The binder covers a β-sheet face of an archaeal exosome protein, along with neighbouring loops and the edge of a helix. Several arginines lie among the hydrophobic side chains of this surface. The starting design is a helical minibinder of 94 residues, and each mutant is compared with its parent, the best design up to that point. Every structure and binding outcome described here comes from computation rather than experiment.

Target: MMSSRVTPARMTLRAIVHATEDIEKVKKAIENVLGEKIELKTVRTKGYFGNEITILSGEVSKKKAIINLLTKIFSEKTNYEFLLSTLDDRIDEKLRLYIRLDKQEAYRGEMIVTEGDDVISLVISFNVYPKKKEILMKWLKELKKPHS

Starting binder: MTYKERDEKEYIEYLGEALESVKKANNENDFEEGLISLIELIEEIIEQGLSGAFKVFRDELEDVKKKVKKHGISEEELRRLDELMKEMEEEEKN

Here is the predicted structure of the unmutated complex.
């Protein structure tokens, strides 16, 4: 008995559909990120000064799907370096990981971590034992080497 | 600013605008439309695990609940709002 244990529990995602966008293209971007179709919820709400805001959201609870997605994101060198340099700020007190992917690149089939606002937002929760941020951070650093 | 705080700030903006829409409604249709939109946004905030946005507007949400009772809007919408506010309070305990 030796090693710590990390397992993904749940991932939520969301994307804003701008008034000038085709909602089906944003759904396609999400499908490209996930590698599959999932049920998406559409929420329409009024924004500041009556502007309409459309939010697409979904949930993934299949552990293998979440691991596969994280591995794809972390295996790209530029993503890896950016995520690691900001990793402490991406993990909250409940050990949830926050990642923002470029929405337009996702439509083109590319998984690009970005600081921009036109994104697919991901929040991943984890079961971590012992329950320490450092354990989760170490596990994430090893993702680009799934055979290691 | 953490990435969680950035996400919460976005929802604080959306929630504030939705609340303002309800508060400024001039007729029953606009009030009901605004209330439905507000409820759906709160559901999304909870589903995304971003209930920190709720703390900013707790008193305003209680005022909206009182206004819903006064307008005689459907029992279903009032019940749902009660449920959601309870869920957000439970999340704050963690």
């Amino acid at each position: 008995m030796m090693s710590s244990r990390v397992t993904p529990a749940r991932m939520t995602l969301r994307a804003i559909v701008h008034a000038t966008e085709d909602i089906e293209k944003v759904k396609k971007a999400i499908e490209n990120v996930l590698g599959e179709k999932i049920e998406l919820k559409t929420v329409r709400t009024k924004g500041y000064f009556g502007n309409e805001i459309t939010i697409l959201s979904g949930e993934v609870s299949k552990k293998k799907a979440i691991i596969n997605l994280l591995t794809k994101i972390f295996s790209e060198k530029t993503n890896y370096e950016f995520l690691l340099s900001t990793l402490d700020d991406r993990i909250d007190e409940k050990l949830r990981l926050y990642i923002r992917l470029d929405k337009q690149e996702a439509y083109r089939g590319e998984m690009i971590v970005t600081e921009g606002d036109d994104v697919i937002s991901l929040v991943i929760s984890f079961n971590v034992y012992p329950k320490k941020k450092e354990i989760l951070m170490k596990w994430l650093k090893e993702l680009k080497k799934p055979h290691s | 600013m953490t990435y969680k705080e950035r996400d919460e700030k976005e929802y604080i903006e959306y929630l504030g605008e939705a609340l303002e829409s309800v508060k400024k409604a001039n007729n029953e249709n606009d009030f009901e439309e605004g209330l439905i939109s507000l409820i759906e946004l709160i559901e999304e905030i909870i589903e995304q695990g971003l209930s920190g946005a709720f703390k900013v507007f707790r008193d305003e949400l209680e005022d909206v609940k009182k206004k819903v009772k006064k307008h005689g809007i459907s029992e279903e919408e009032l019940r749902r709002l009660d449920e959601l506010m309870k869920e957000m309070e439970e999340e704050e305990k963690n």

Our model estimates that K4E with E43D diminishes binding. In binder helix 1, Glu4 trades a salt bridge to target Glu93 for one to Arg96, but sits near the like-charged Asp92. In helix 2, Asp43 gains a salt bridge to target Lys41. Repulsion from Asp92 may outweigh these new pairings.

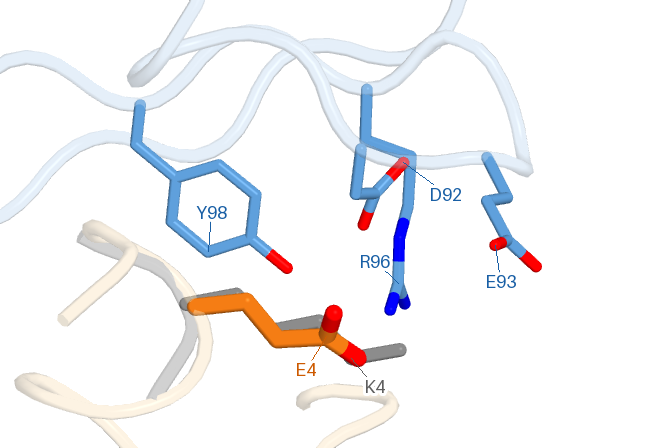
K4E beside target Asp92, Glu93, Arg96 and Tyr98, with the old side chain gray, the new one orange and target residues blue. The close-ups each come from a single predicted structure, whose polar contacts are dashed; the description keeps to bonds found in a majority of the models.

E47N with L50F is evaluated next, and the prediction is favorable. Asn47, in helix 2, gives up a salt bridge to target Lys41 but escapes the negative Glu59 and adds a hydrogen bond to Arg10. In the following loop, Phe50 rests on target Tyr98 and Val123, a hydrophobic patch that leucine hardly reaches. Either change could help, and both are carried forward.

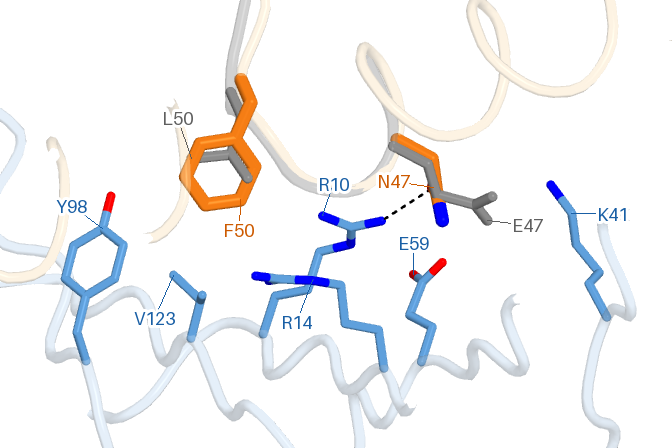
E47N and L50F with target Arg10, Lys41, Glu59, Tyr98 and Val123.

K4E, N29K, S37G and E60G leave the predicted hold on the target looser. Glu4 again lies near target Asp92, and Gly37 loses the serine's hydrogen bond to the target Arg44 backbone. Binder positions 29 and 60 make no lasting contact, although the new glycines might destabilize helices 2 and 3.

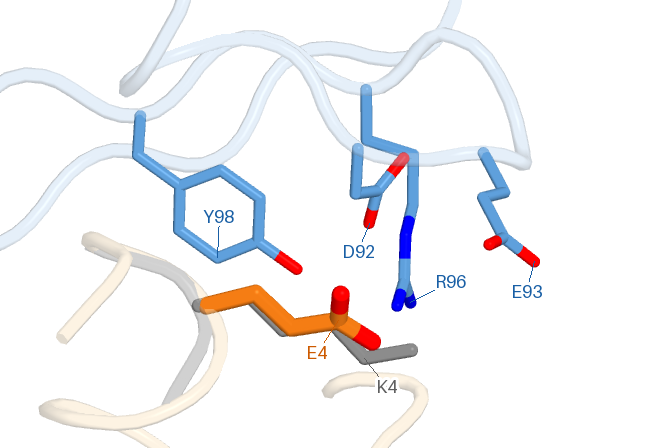
K4E among target Asp92, Glu93, Arg96 and Tyr98.

The mutant carrying Y3M, K4R, E10K and D30F is predicted to be a far weaker binder. It cannot be placed reliably on the target, so its contacts are unknown. In the parent, Tyr3 hydrogen-bonds to target Arg90 and Glu115, while Glu10 pairs with target Arg14 and Arg100, which would plausibly repel a lysine.

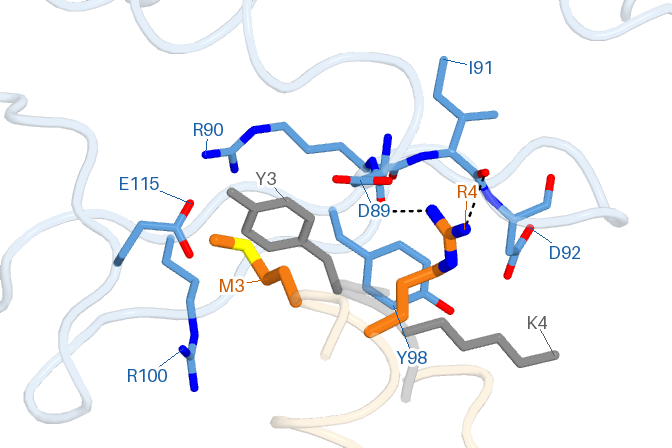
Y3M and K4R with target Arg90, Asp92, Tyr98 and Glu115.

When Y3F, K4E, R6H and E91Q are introduced, modelled binding is greatly weakened. Phe3 keeps most of the ring packing but lacks the hydroxyl for bonding to target Arg90 and Glu115. His6 loses the arginine's salt bridges to target Glu115 and Asp117 and its hydrogen bonds to that loop's backbone. Gln91, in helix 4, has no steady partner. The binder shifts, perhaps because helix 1 loses polar anchors.

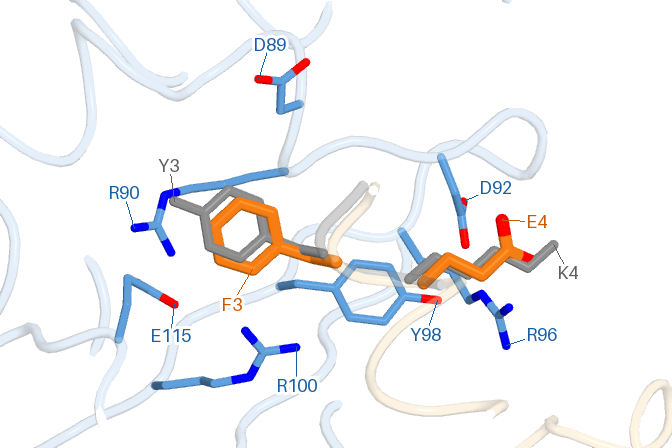
Y3F and K4E near target Arg90, Asp92, Arg96 and Glu115.

Our model estimates that Y14L with E20H makes little difference to binding. Leu14, in helix 1, loses target Ile16 but still meets Ile53 and Ile55, suggesting that an aliphatic side chain suffices there. His20 lies against target Tyr48, as the glutamate does. The parent is retained.

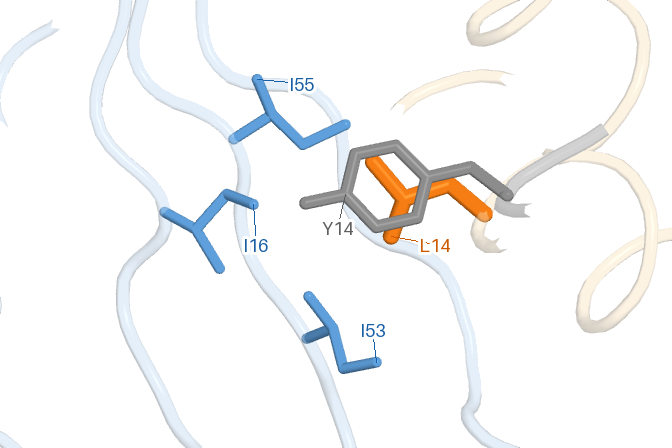
Y14L beside target Ile16, Ile53 and Ile55.

For Y3Q, E20W, K24R and S37H together, the computed call is unfavorable. Gln3 keeps a hydrogen bond to target Glu115, but loses the one to Arg90 and packs less widely than tyrosine. Binder positions 20 and 24 release target Tyr48, and His37 lacks the serine's bond to target Arg44. Any of these losses could contribute.

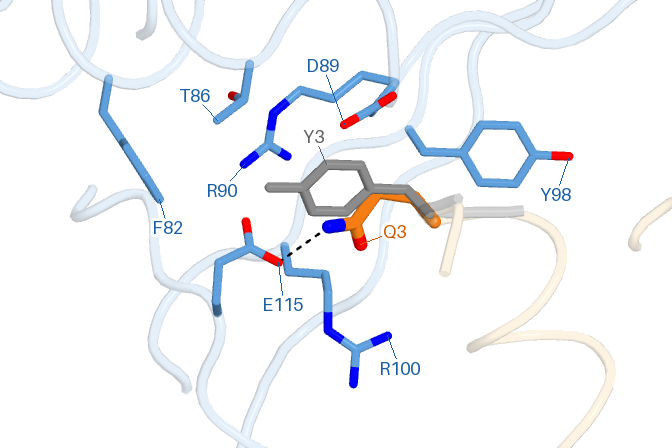
Y3Q with target Asp89, Arg90, Tyr98 and Glu115.

K4Y, D7Y, E20H and E33D leave the predicted hold tighter. Tyr7, in helix 1, replaces salt bridges to target Arg14 and Arg100 with packing against Tyr98 and Ser121 and hydrogen bonds to Arg100 and Ser121. Tyr4 only grazes the target, His20 makes no steady contact, and Asp33 loses a salt bridge to target Lys46. Tyr7 offers a plausible explanation, but its effect is not isolated. All four substitutions enter the parent.

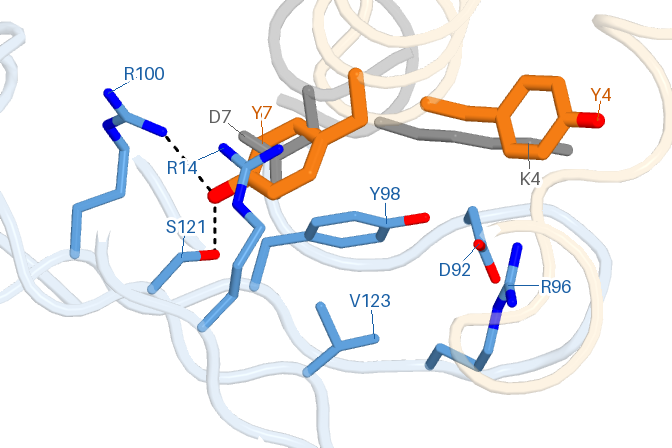
D7Y and K4Y with target Arg14, Tyr98, Arg100 and Ser121.

As a variant of this parent, the E10L, N47D, Q48M and G49A mutant is expected to bind far more weakly. No dependable binding geometry emerges. Leu10 cannot form the parent's salt bridge to target Arg14, and Met48 lacks the amide that bonds to target Thr12 and Leu13. Asp47 restores a negative charge, and Ala49 may strain the loop that meets target Arg96.

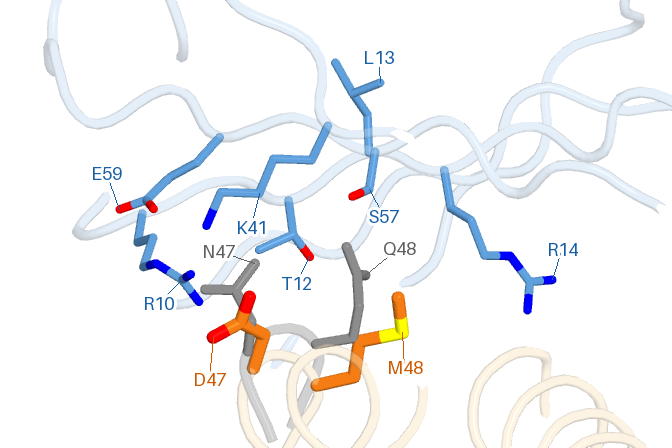
Q48M and N47D, laid onto the parent's pose, with target Arg10, Thr12, Leu13 and Glu59.

When Y11H and F50Y are introduced, predicted binding falls sharply. His11, in helix 1, gains a hydrogen bond to target Arg14, but the ring at binder position 50 moves from target Tyr98 to Arg96. Binder Tyr7 also loses its hydrogen bonds. The added hydroxyl may suit the hydrophobic patch poorly, though His11 could share responsibility.

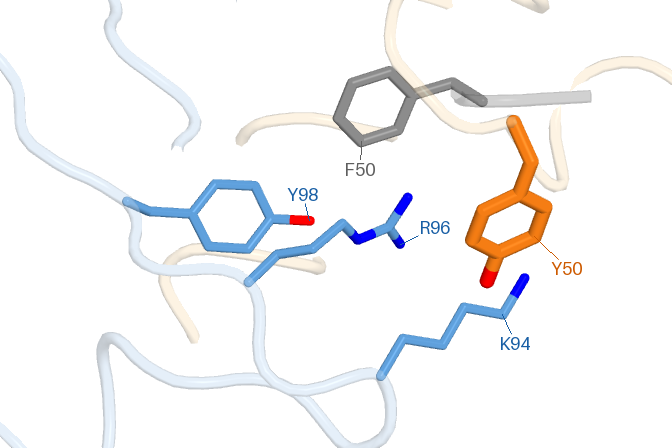
F50Y near target Lys94, Arg96 and Tyr98.

Our model estimates that Y7D with Y14L reduces binding. Asp7 does not recover its original salt bridges, and Leu14 merely brushes target Arg14 instead of covering the isoleucines. Because Y14L is tolerated in an earlier mutant, losing Tyr7 is the likelier cause.

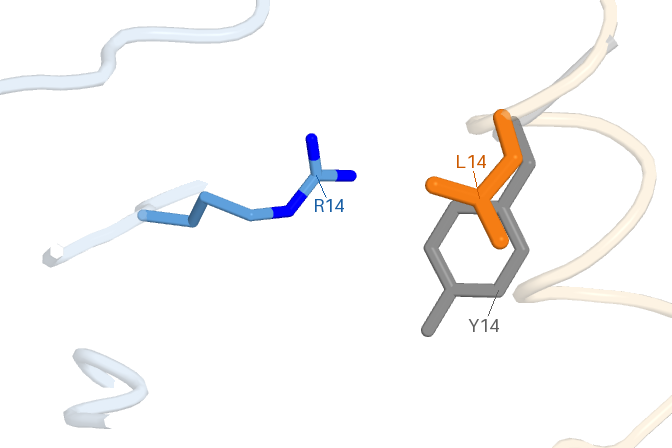
Y14L beside target Arg14, with the parent laid onto the mutant's pose.

E10M with S37H is assessed, and the prediction is unfavorable. Met10 lies against target Arg14 but cannot balance its charge, while binder position 37 scarcely reaches target Arg44 before or after. The lost salt bridge probably matters more.

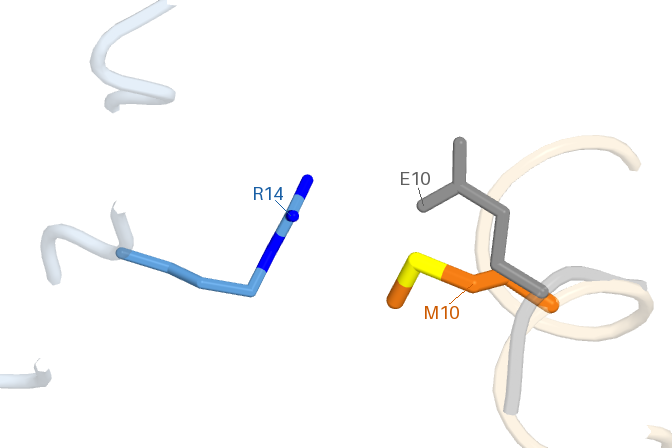
E10M beside target Arg14.

Y3F with L41E leaves the modelled hold far looser. The mutant has no trustworthy placement, so any explanation is tentative. Phe3 again removes a hydrogen-bonding hydroxyl, and Glu41 puts a charge in helix 2 where leucine skims target Val43, Thr45 and Ile55.

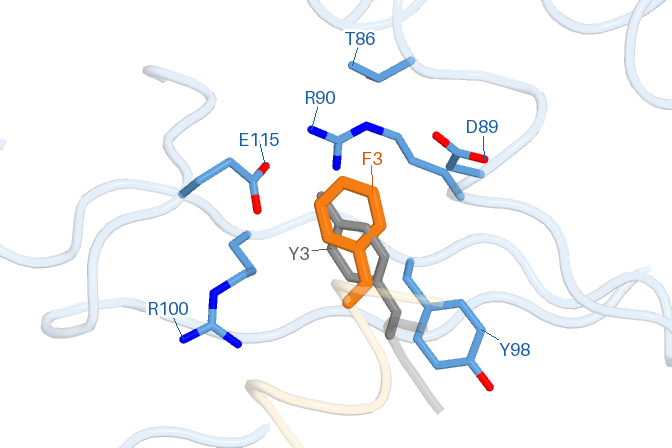
Y3F with target Asp89, Arg90, Tyr98 and Glu115.

The mutant combining Y14L and E44L is predicted to be a stronger binder than the parent. Leu44, in helix 2, exchanges a hydrogen bond to target Ser57 for packing against Val43, Ile55 and Ser57. Leu14 covers target Ile53 and Ile55, and binder Glu10 regains its salt bridge to target Arg100. Since earlier mutants containing Y14L show no gain, the benefit probably comes from replacing a charge with leucine on a largely nonpolar patch. Both substitutions are kept.

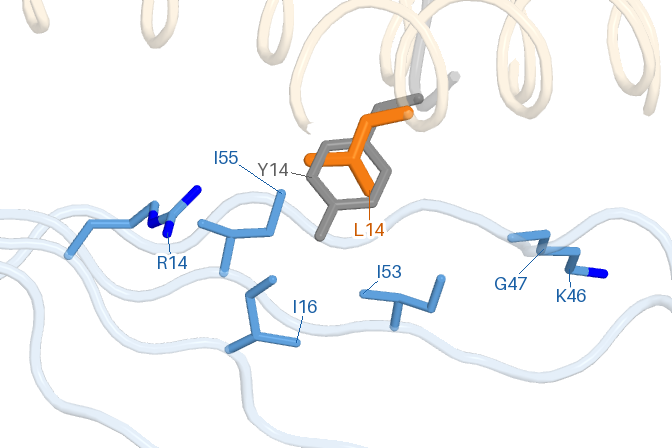
Y14L among target Ile16, Gly47, Ile53 and Ile55.

When Y3H, Y4W, L14Y and L44Y are introduced, computed binding is much weaker. His3 loses the hydrogen bonds to target Arg90 and Glu115. Trp4, Tyr14 and Tyr44 add packing against target Tyr98, Ile16 and Arg14, respectively, yet binder Tyr7 loses its bond to target Arg100, and Asn47 its backbone bond to target Arg10. Added bulk apparently cannot make up for these polar contacts.

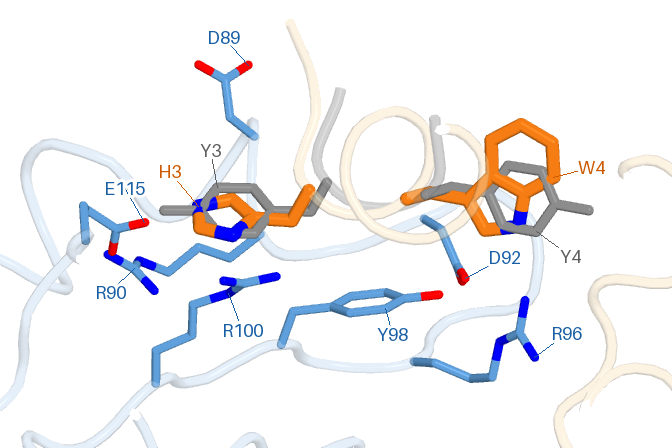
Y3H and Y4W near target Arg90, Arg96, Tyr98 and Glu115.

Our model estimates that G16A with K24N leaves binding essentially unchanged. Both positions lie in helix 1, at the margin of the interface: residue 16 only skirts target Tyr48, and residue 24 has no lasting contact in either form. Neither substitution is kept.

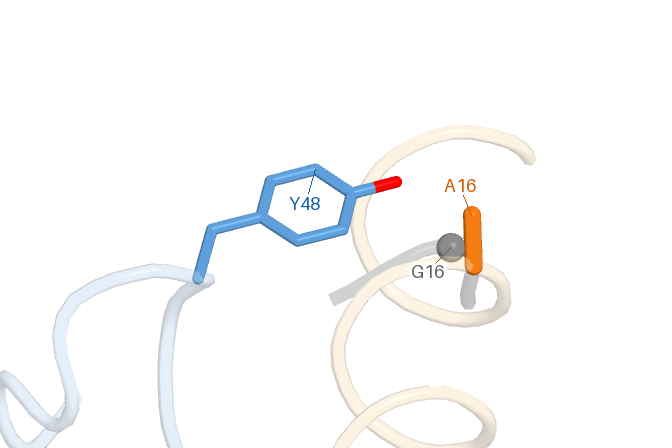
G16A beside target Tyr48.

The best design overall carries K4Y, D7Y, Y14L, E20H, E33D, E44L, E47N and L50F. It is predicted to bind far better than the starting design, and its interface is modelled with confidence.

Final binder: MTYYERYEKEYIELLGEALHSVKKANNENDFEDGLISLIELIELIINQGFSGAFKVFRDELEDVKKKVKKHGISEEELRRLDELMKEMEEEEKN

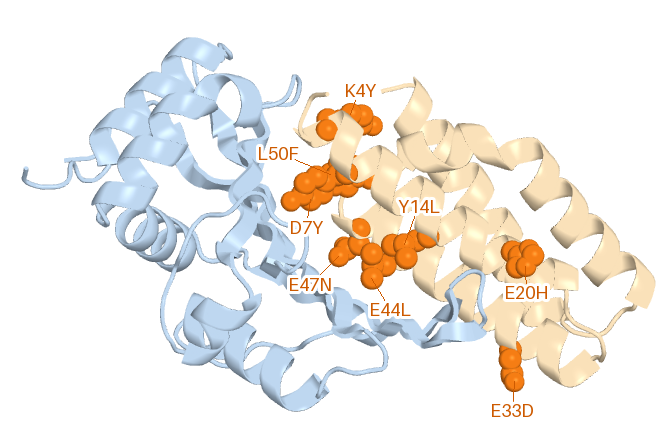
The final complex, with the target pale blue, the binder pale orange and side chains that differ from the start as orange spheres.

The predictions favor a binder whose first helix combines ring packing with polar contacts. Tyrosine at position 3 reaches target Arg90 and Glu115, tyrosine at 7 reaches target Arg100 and Ser121, and both rest on target Tyr98. Arginine at 6 complements the target's acidic Glu115 and Asp117, while glutamate at 10 balances target Arg14 and Arg100. The nonpolar parts of the sheet suit leucine or tyrosine at binder position 14, leucine at 44 and phenylalanine at 50. Between the latter two, binder Asn47, Gln48 and Gly49 supply hydrogen bonds without adding charge.

The predictions disfavor replacing binder Tyr3, Arg6, Tyr7 or Glu10, placing glutamate at 4 or 41, placing tyrosine at 44 or 50, replacing Ser37 with glycine or histidine, and remodelling residues 47 to 49 together. Each of these changes appears only alongside others, so the cautions are inferences, best supported where the pattern recurs, as at Tyr3 and Glu10.